# Fitting a nanobody to the helices of a Gemmobacter Hpt domain

This site, on an Hpt domain-containing protein from Gemmobacter, poses a mixed chemical problem. Arginines and a lysine stand among leucines, valine and isoleucine on its helices, so a binder must cover greasy surface while accommodating charges that are costly to strip of water.

Target sequence: MACAVIALSPREFLREDAGAISEICDRLGPDTAARVLARSIEDLALAVAAIATQVRLHDLADVQWHSRRVQKLALGLGLISLANVAGDLRRSHSDPTAFAAVCARLMRVASRSLVGLSREWVAGR

Starting nanobody: QVQLQESGGGLVQPGGSLRLSCAASGFTLRSYAMGWFRQAPGKEREFVAASISRFGITNYADSVKGRFTISTDNAKNTVYLQMNSLNSGDTAVYYCAATDLVLFDIDRPSWYDYWGQGTQVTVSS

Predicted complex (target, then binder):
Amino acid sequence: MACAVIALSPREFLREDAGAISEICDRLGPDTAARVLARSIEDLALAVAAIATQVRLHDLADVQWHSRRVQKLALGLGLISLANVAGDLRRSHSDPTAFAAVCARLMRVASRSLVGLSREWVAGR
Amino acid sequence: QVQLQESGGGLVQPGGSLRLSCAASGFTLRSYAMGWFRQAPGKEREFVAASISRFGITNYADSVKGRFTISTDNAKNTVYLQMNSLNSGDTAVYYCAATDLVLFDIDRPSWYDYWGQGTQVTVSS
């Protein structure tokens, strides 16, 4: 089932809560959970991409909103490192140099986290 | 702009019924997670029911299971809460809430981005 495959642990040293996805699967059943997780992963990727775009446009209000979305989705998926960096980005908005550095870190952590989830997804992707 | 408007609150005797409505504008209800929450004086806002129409998901707080039913009318972009067998513990302000994120913890108020003004439900003792 897609739930069991998604729950396979990645080989990265990023902090993850491996129980988060299995709890979703237990609560919703495997077919519904697979659809919910697929949408959640898509929403996460879109929110990260939105941050990258808004940083180029210097629109800090939208970056804050998208960072909160990244943080919420990451926590729900058990992606602890990503959630922490998203929180750091929200706290760094008043210092342009720190903000740029945290944003770069967010992009690296998000990329690694999404690749890890993607590599464990075997339902015909 | 996303807007939510509750209606249908009022005074009811124990054992009675009420139907709350939440009219949504600025989004397609099918694409959103919709929740009902309630807050009694001096208490924190607590989960009542949630629906994610896109995935066929409904969930209820244990205290209302079997008595309350959440439903949606996508054509009217409206979510309903049918409340039966009401008791004094159900007295509260009831809030409609919405988010376009897929919810893993649909019982947490912090997960929802948009809120209505609330409608008072009072069950006479």
């Amino acid at each position: 089932m897609a739930c069991a495959v998604i729950a396979l642990s990645p080989r990265e040293f990023l902090r993850e809560d491996a129980g988060a996805i299995s709890e979703i699967c237990d609560r919703l059943g495997p077919d519904t959970a697979a659809r919910v997780l697929a949408r959640s992963i898509e929403d996460l990727a879109l929110a990260v991409a939105a941050i990258a775009t808004q940083v180029r446009l210097h629109d800090l209000a939208d970056v804050q909103w998208h960072s909160r979305r990244v943080q919420k989705l990451a926590l729900g998926l058990g992606l602890i490192s990503l959630a922490n960096v998203a929180g750091d980005l929200r706290r760094s908005h008043s210092d342009p140099t720190a903000f740029a550095a945290v944003c770069a870190r967010l992009m690296r952590v998000a990329s690694r986290s999404l690749v890890g989830l993607s590599r464990e997804w075997v339902a015909g992707r | 702009q996303v807007q939510l408007q509750e209606s249908g609150g009022g005074l009811v005797q124990p054992g009675g019924s009420l139907r709350l409505s939440c009219a949504a504008s600025g989004f397609t209800l099918r694409s959103y997670a919709m929740g009902w929450f309630r807050q009694a004086p001096g208490k924190e806002r607590e989960f009542v029911a949630a629906s994610i129409s896109r995935f066929g998901i409904t969930n209820y707080a244990d205290s209302v299971k079997g008595r309350f039913t959440i439903s949606t009318d996508n054509a009217k972009n409206t979510v309903y809460l049918q409340m039966n067998s009401l008791n004094s513990g159900d007295t509260a302000v009831y809030y409609c809430a919405a988010t376009d994120l897929v919810l893993f913890d649909i019982d947490r108020p912090s997960w929802y981005d948009y809120w209505g003004q609330g409608t008072q439900v009072t069950v006479s003792s």

All structures and outcomes here are computed predictions; none comes from an assay. Numbering runs sequentially along each chain, without an antibody scheme. Mutations are always in the nanobody, and each mutant is compared with the parent sequence, the best design so far.

## Tyrosine in place of Arg54, tryptophan in place of Phe55, glutamine in place of Phe104

In CDR2, Arg54 sits near target Arg39, and Phe55 lies against target Arg35 and Val36. Phe104, in CDR3, touches the target's Ile24 and Gly76, and its backbone hydrogen-bonds to Arg27. The predicted effect is negative. No reliable pose emerges, so the loss cannot be traced to any one mutation.

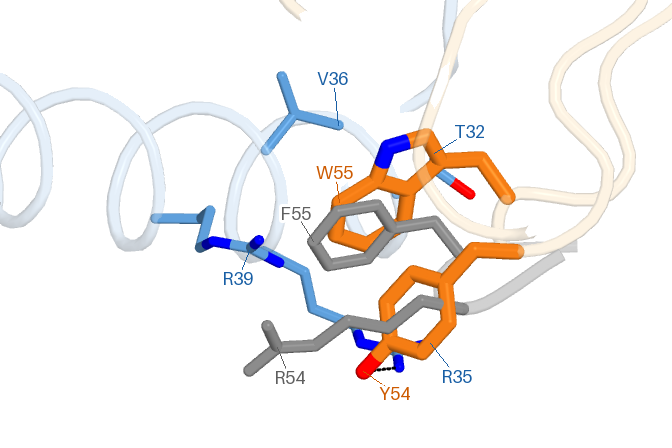
Tyr54 and Trp55 near target Arg35, Val36 and Arg39, with old side chains gray, new ones orange and target residues blue. Dashes in these pictures mark polar contacts in a single prediction; the text counts only contacts that most of the models share.

## Methionine in place of Phe104

Here only the ring touching target Ile24 and Gly76 is replaced. The modelled interaction is essentially unchanged, and the parent stays. Methionine meets target Ile24 and Leu28 without the backbone bond, suggesting that a flexible hydrophobic chain can substitute for the ring.

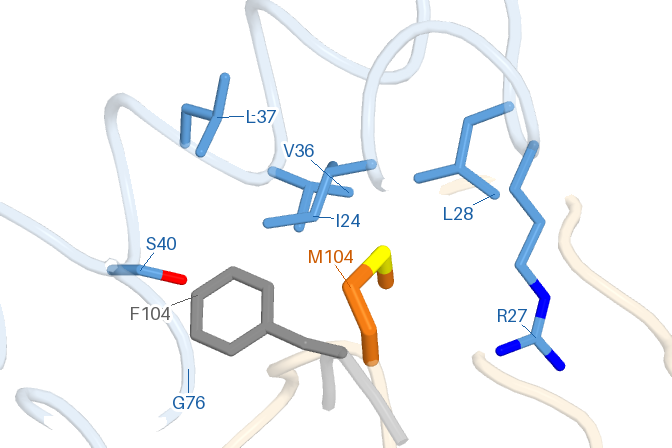
Methionine in place of Phe104, near target Ile24, Arg27, Leu28 and Gly76.

## Glutamate in place of Arg54

Arg54 holds its positive charge close to that of target Arg39. The modelled interaction gets much stronger, and this mutant becomes the parent sequence. Glu54 forms a salt bridge with Arg39 and a backbone hydrogen bond to target Arg35, while the backbone of nanobody Ser31 also engages Arg39. Turning repulsion into attraction is the likely reason.

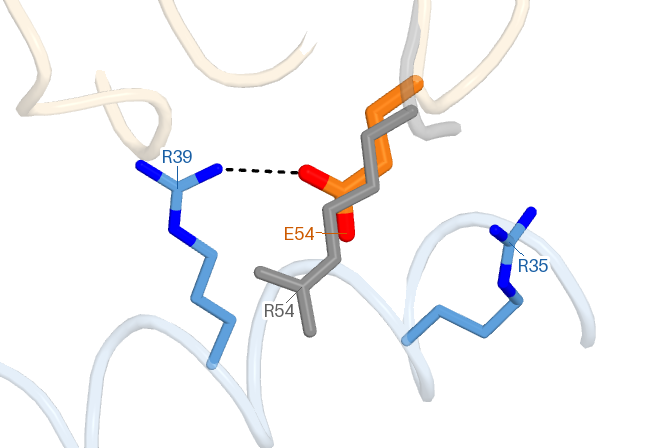
Glutamate in place of Arg54, beside target Arg35 and Arg39.

## Threonine in place of Tyr112, isoleucine in place of Asp113, valine in place of Tyr114

At the end of CDR3, Asp113 pairs with target Arg68 and Lys72 and rests against Trp65. Tyr112 grazes those two basic residues, and Tyr114 brushes target Trp65. The calculation strongly disfavors this mutant and finds no convincing pose. Losing the carboxylate may hurt, but either tyrosine could matter too.

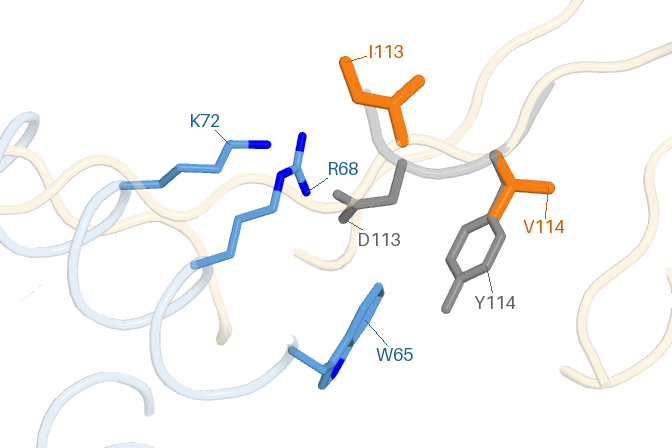
Ile113 and Val114 laid onto the parent's pose, near target Trp65, Arg68 and Lys72.

## Tryptophan in place of Phe55, tryptophan in place of Leu103, glutamine in place of Asp105

Phe55 now covers target Arg35, Val36 and Arg39. In CDR3, Leu103 nestles among target Ile24, Ser40, Gly76 and Leu77, while Asp105 has no lasting partner. The mutant scores below the parent. Trp55 retains only Arg35, Trp103 only Gly76, and Gln105 stays unengaged. Nanobody Ser31 and Asp100 lose their backbone bonds to Arg39, so the larger rings may fit poorly.

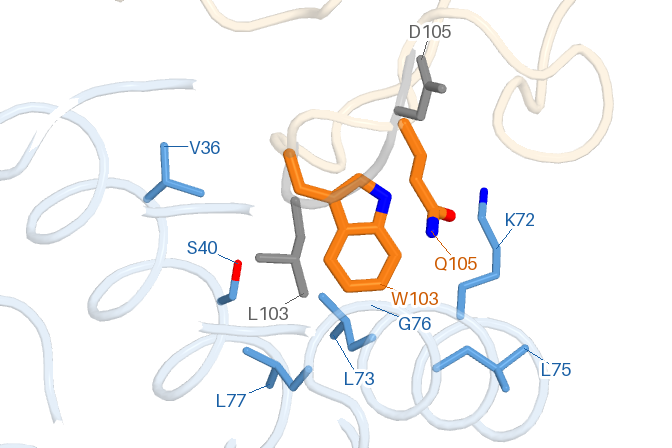
Trp103 and Gln105, with target Ser40, Gly76 and Leu77.

## Isoleucine in place of Phe55, glutamine in place of Leu103, tryptophan in place of Phe104

Phe55 and Leu103 hold those same patches, and Phe104 in this parent touches target Gly76. Together the mutations are predicted to be severely damaging, and no dependable pose remains. Burying a polar amide at 103 is one possible cost.

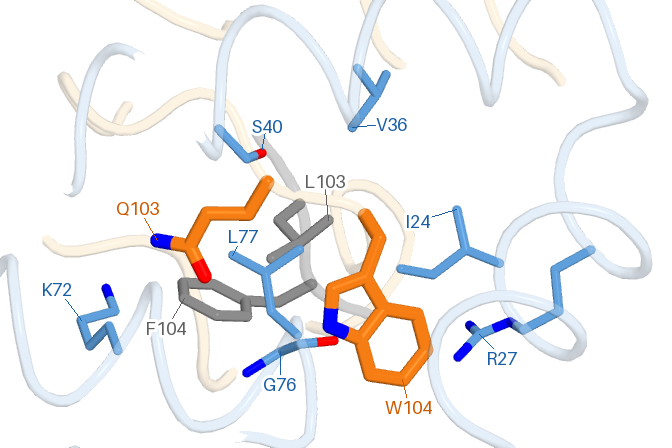
Gln103 and Trp104, with target Ile24, Ser40, Gly76 and Leu77.

## Arginine in place of Ser31, arginine in place of Leu101, valine in place of Tyr114

Ser31, in CDR1, bonds through its backbone to target Arg39. Leu101, in CDR3, lies against target Arg69, Lys72 and Leu73, and Tyr114 skims target Trp65. The predicted effect is strongly negative, with no trustworthy pose. New arginines could be repelled by this basic surface, though their effect cannot be separated from the valine's.

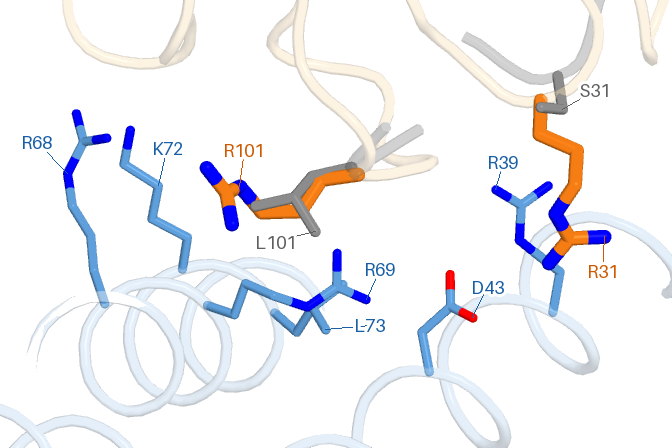
Arg31 and Arg101, with target Arg39, Arg69 and Lys72.

## Tyrosine in place of Leu101

Leu101 contacts target Arg69, Lys72 and Leu73. Tyrosine is predicted to be tolerated, without displacing the parent. It keeps the latter two contacts and hydrogen-bonds to the Lys72 backbone. Target Arg27 also gains a backbone bond from Leu103 and a salt bridge from Asp105. These additions may merely offset the lost Arg69 contact and the cost of shedding water.

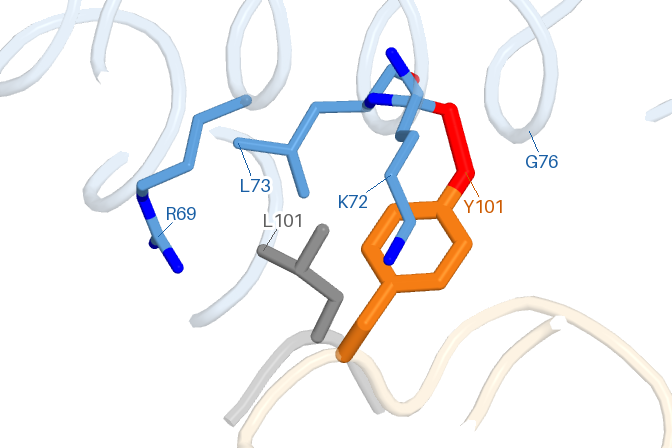
Tyrosine in place of Leu101, beside target Arg69, Lys72 and Leu73.

## Serine in place of Asp100

Asp100, in CDR3, makes a salt bridge with target Arg69 and a backbone bond to target Arg39. The mutant scores level with the parent, which is retained. Serine keeps the backbone bond and hydrogen-bonds to Arg69, so a neutral polar partner seems sufficient.

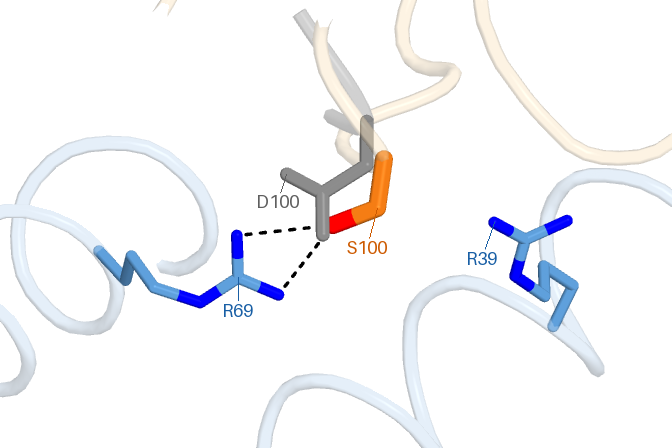
Serine in place of Asp100, with target Arg39 and Arg69.

## Leucine in place of Asp105, leucine in place of Ser110, histidine in place of Tyr112

Asp105 is unengaged, Ser110 in CDR3 bonds through its backbone to target Arg68, and Tyr112 lightly contacts target Arg68 and Lys72. The modelled interaction gets much weaker. The pose shifts: on the target, Leu105 reaches Ile24, Arg27, Leu28 and Val36, Leu110 meets Lys72, and His112 hydrogen-bonds to Arg68. Meanwhile nanobody Ser31, Glu54 and Ile57 each lose a contact, and nanobody Arg30 approaches target Arg39. That disruption probably outweighs the new packing.

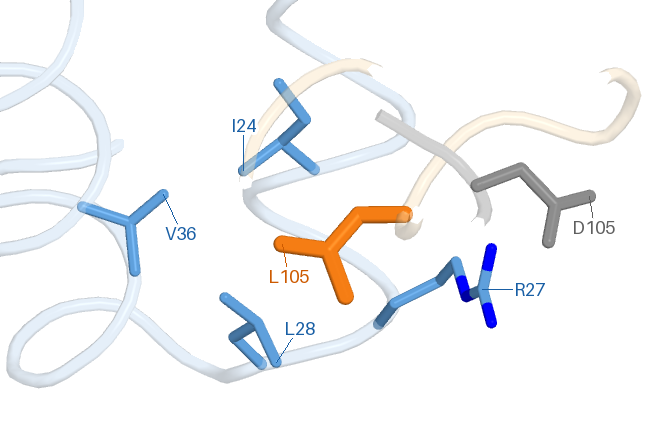
Leucine in place of Asp105, with target Ile24, Arg27, Leu28 and Val36.

## Glutamine in place of Phe55, glutamine in place of Val102, methionine in place of Tyr114

Phe55 spans target Arg35, Val36 and Arg39; Val102, in CDR3, leans on Arg39; and Tyr114 grazes target Trp65. This combination is disfavored by the calculation. Gln55 trades packing for hydrogen bonds to Arg35, Gln102 still meets Arg39, and Met114 finds no stable partner. Nanobody Ser31, Glu54 and Asp100 lose backbone bonds, suggesting a less secure fit around these arginines.

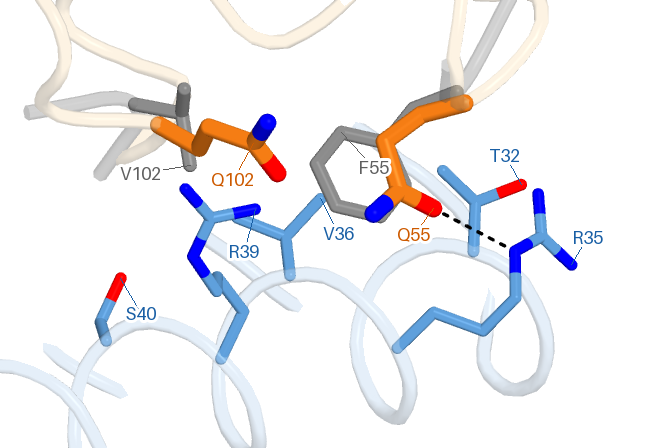
Gln55 and Gln102, near target Arg35, Val36 and Arg39.

## Tyrosine in place of Ser31, glycine in place of Leu101, leucine in place of Asp113

On the target, Ser31 engages Arg39, Leu101 covers Arg69, Lys72 and Leu73, and Asp113 pairs with Arg68 and Lys72. The mutant scores far below the parent. With no credible pose, the removal of both a packing side chain and an acidic partner is only a plausible explanation.

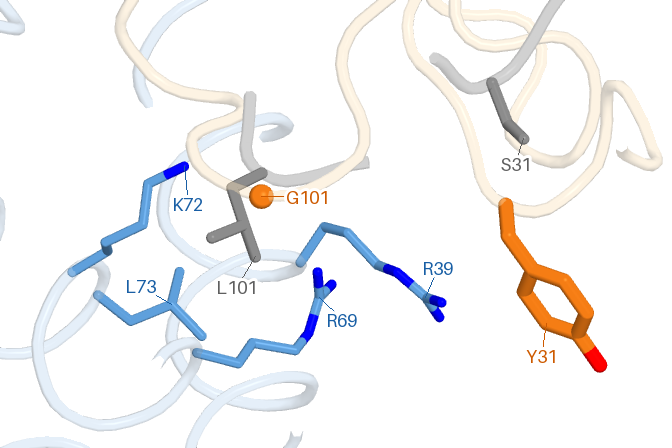
Tyr31 and Gly101, with target Arg39, Arg69, Lys72 and Leu73.

## Leucine in place of Phe104, leucine in place of Asp105, aspartate in place of Ser110

Phe104 touches target Gly76, Asp105 has no steady contact, and Ser110 makes its backbone bond to target Arg68. The mutations are predicted to be advantageous, and all three enter the parent sequence. Leu104 reaches target Ile24, Arg27 and Leu28, Leu105 takes over Gly76, and Asp110 preserves the backbone bond. Wider hydrophobic coverage may explain the gain, although Leu105 also appeared in a losing mutant and cannot be credited alone.

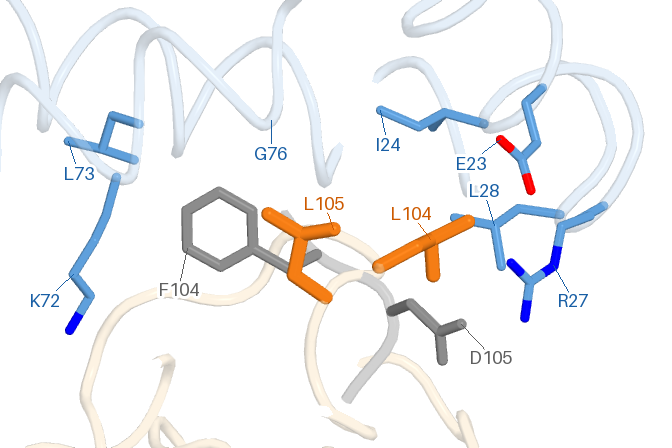
Leu104 and Leu105, among target Ile24, Arg27, Leu28 and Gly76.

## Tyrosine in place of Arg30, tryptophan in place of Tyr32, phenylalanine in place of Asp110

Neither CDR1 residue, Arg30 or Tyr32, steadily touches the target, while Asp110 bonds through its backbone to target Arg68. The predicted effect is positive, making this the parent sequence. Tyr30 and Trp32 remain unengaged, but Phe110 keeps the bond and packs against target Lys72 and Leu75. Glu54 exchanges its backbone bond to target Arg35 for a salt bridge, Phe55 adds target Thr32, and Leu105 adds Leu75. The extra packing may help, as may removing a positive charge.

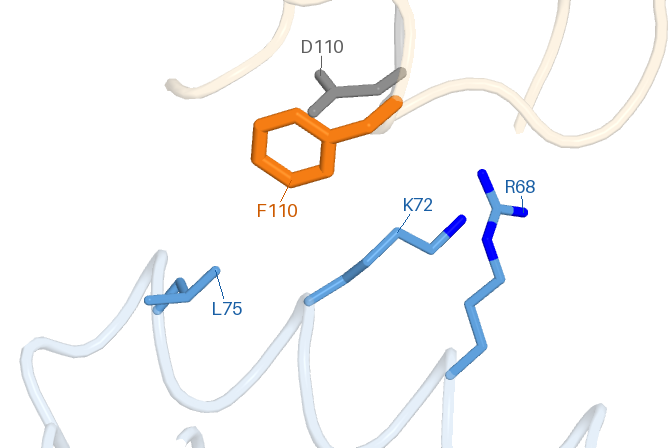
Phenylalanine in place of Asp110, beside target Arg68, Lys72 and Leu75.

## Valine in place of Tyr114

Tyr114 makes only glancing contact with target Trp65. The modelled interaction becomes far weaker, so the parent stands. Val114 has no steady partner. Although nanobody Trp111 gains target Leu75, Glu54 loses its bridge to target Arg35, and Leu105 leaves target Leu75 and Gly76. The tyrosine's own contact does not explain so large a loss; perhaps it supports the shape of CDR3. Valine here may also have hurt the two earlier mutants carrying it.

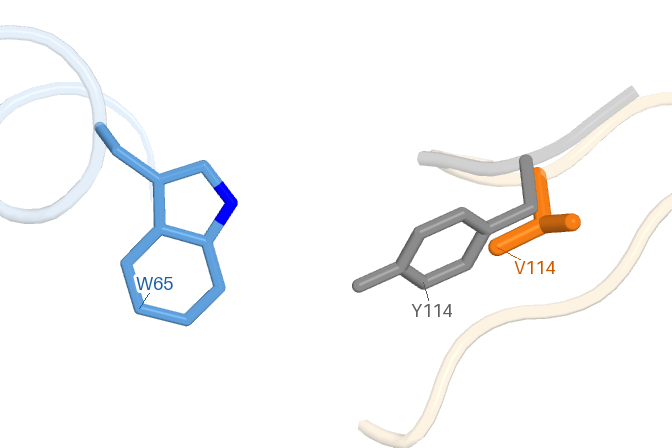
Valine in place of Tyr114, near target Trp65.

## What this target wants from a binder

The best design carries Tyr30, Trp32, Glu54, Leu104, Leu105 and Phe110. It scores far above the starting nanobody, with a confidently predicted interface.

Final sequence: QVQLQESGGGLVQPGGSLRLSCAASGFTLYSWAMGWFRQAPGKEREFVAASISEFGITNYADSVKGRFTISTDNAKNTVYLQMNSLNSGDTAVYYCAATDLVLLLIDRPFWYDYWGQGTQVTVSS

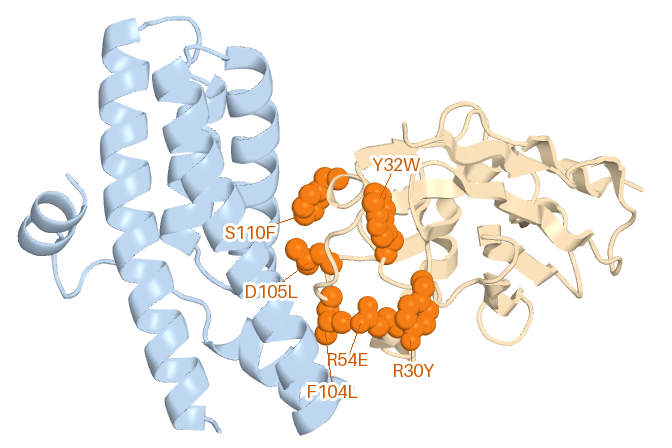
The final complex, with the target pale blue, the nanobody pale orange and side chains that differ from the start as orange spheres.

The predictions favor acidic partners for the target's basic residues: most clearly Glu54 for Arg35 and Arg39, and probably Asp113 for Arg68 and Lys72. At nanobody position 100, either aspartate or serine serves target Arg69.

They also favor a broad hydrophobic surface. Phe55 and Ile57 cover the target from Leu28 to Val36, while Leu101, Val102 and leucines 103 to 105 spread across target Ile24, Arg39 and Leu73 to Leu77. Position 101 accepts tyrosine, and 104 need not be aromatic. Phe110 and Trp111 combine packing on target Lys72 with backbone hydrogen bonds.

The calculations argue against positive charge near target Arg39 and against valine in place of Tyr114, despite that tyrosine's slight contact. Replacing Phe55, Leu103 or Asp113 also looks risky, though that evidence comes only from combined mutations.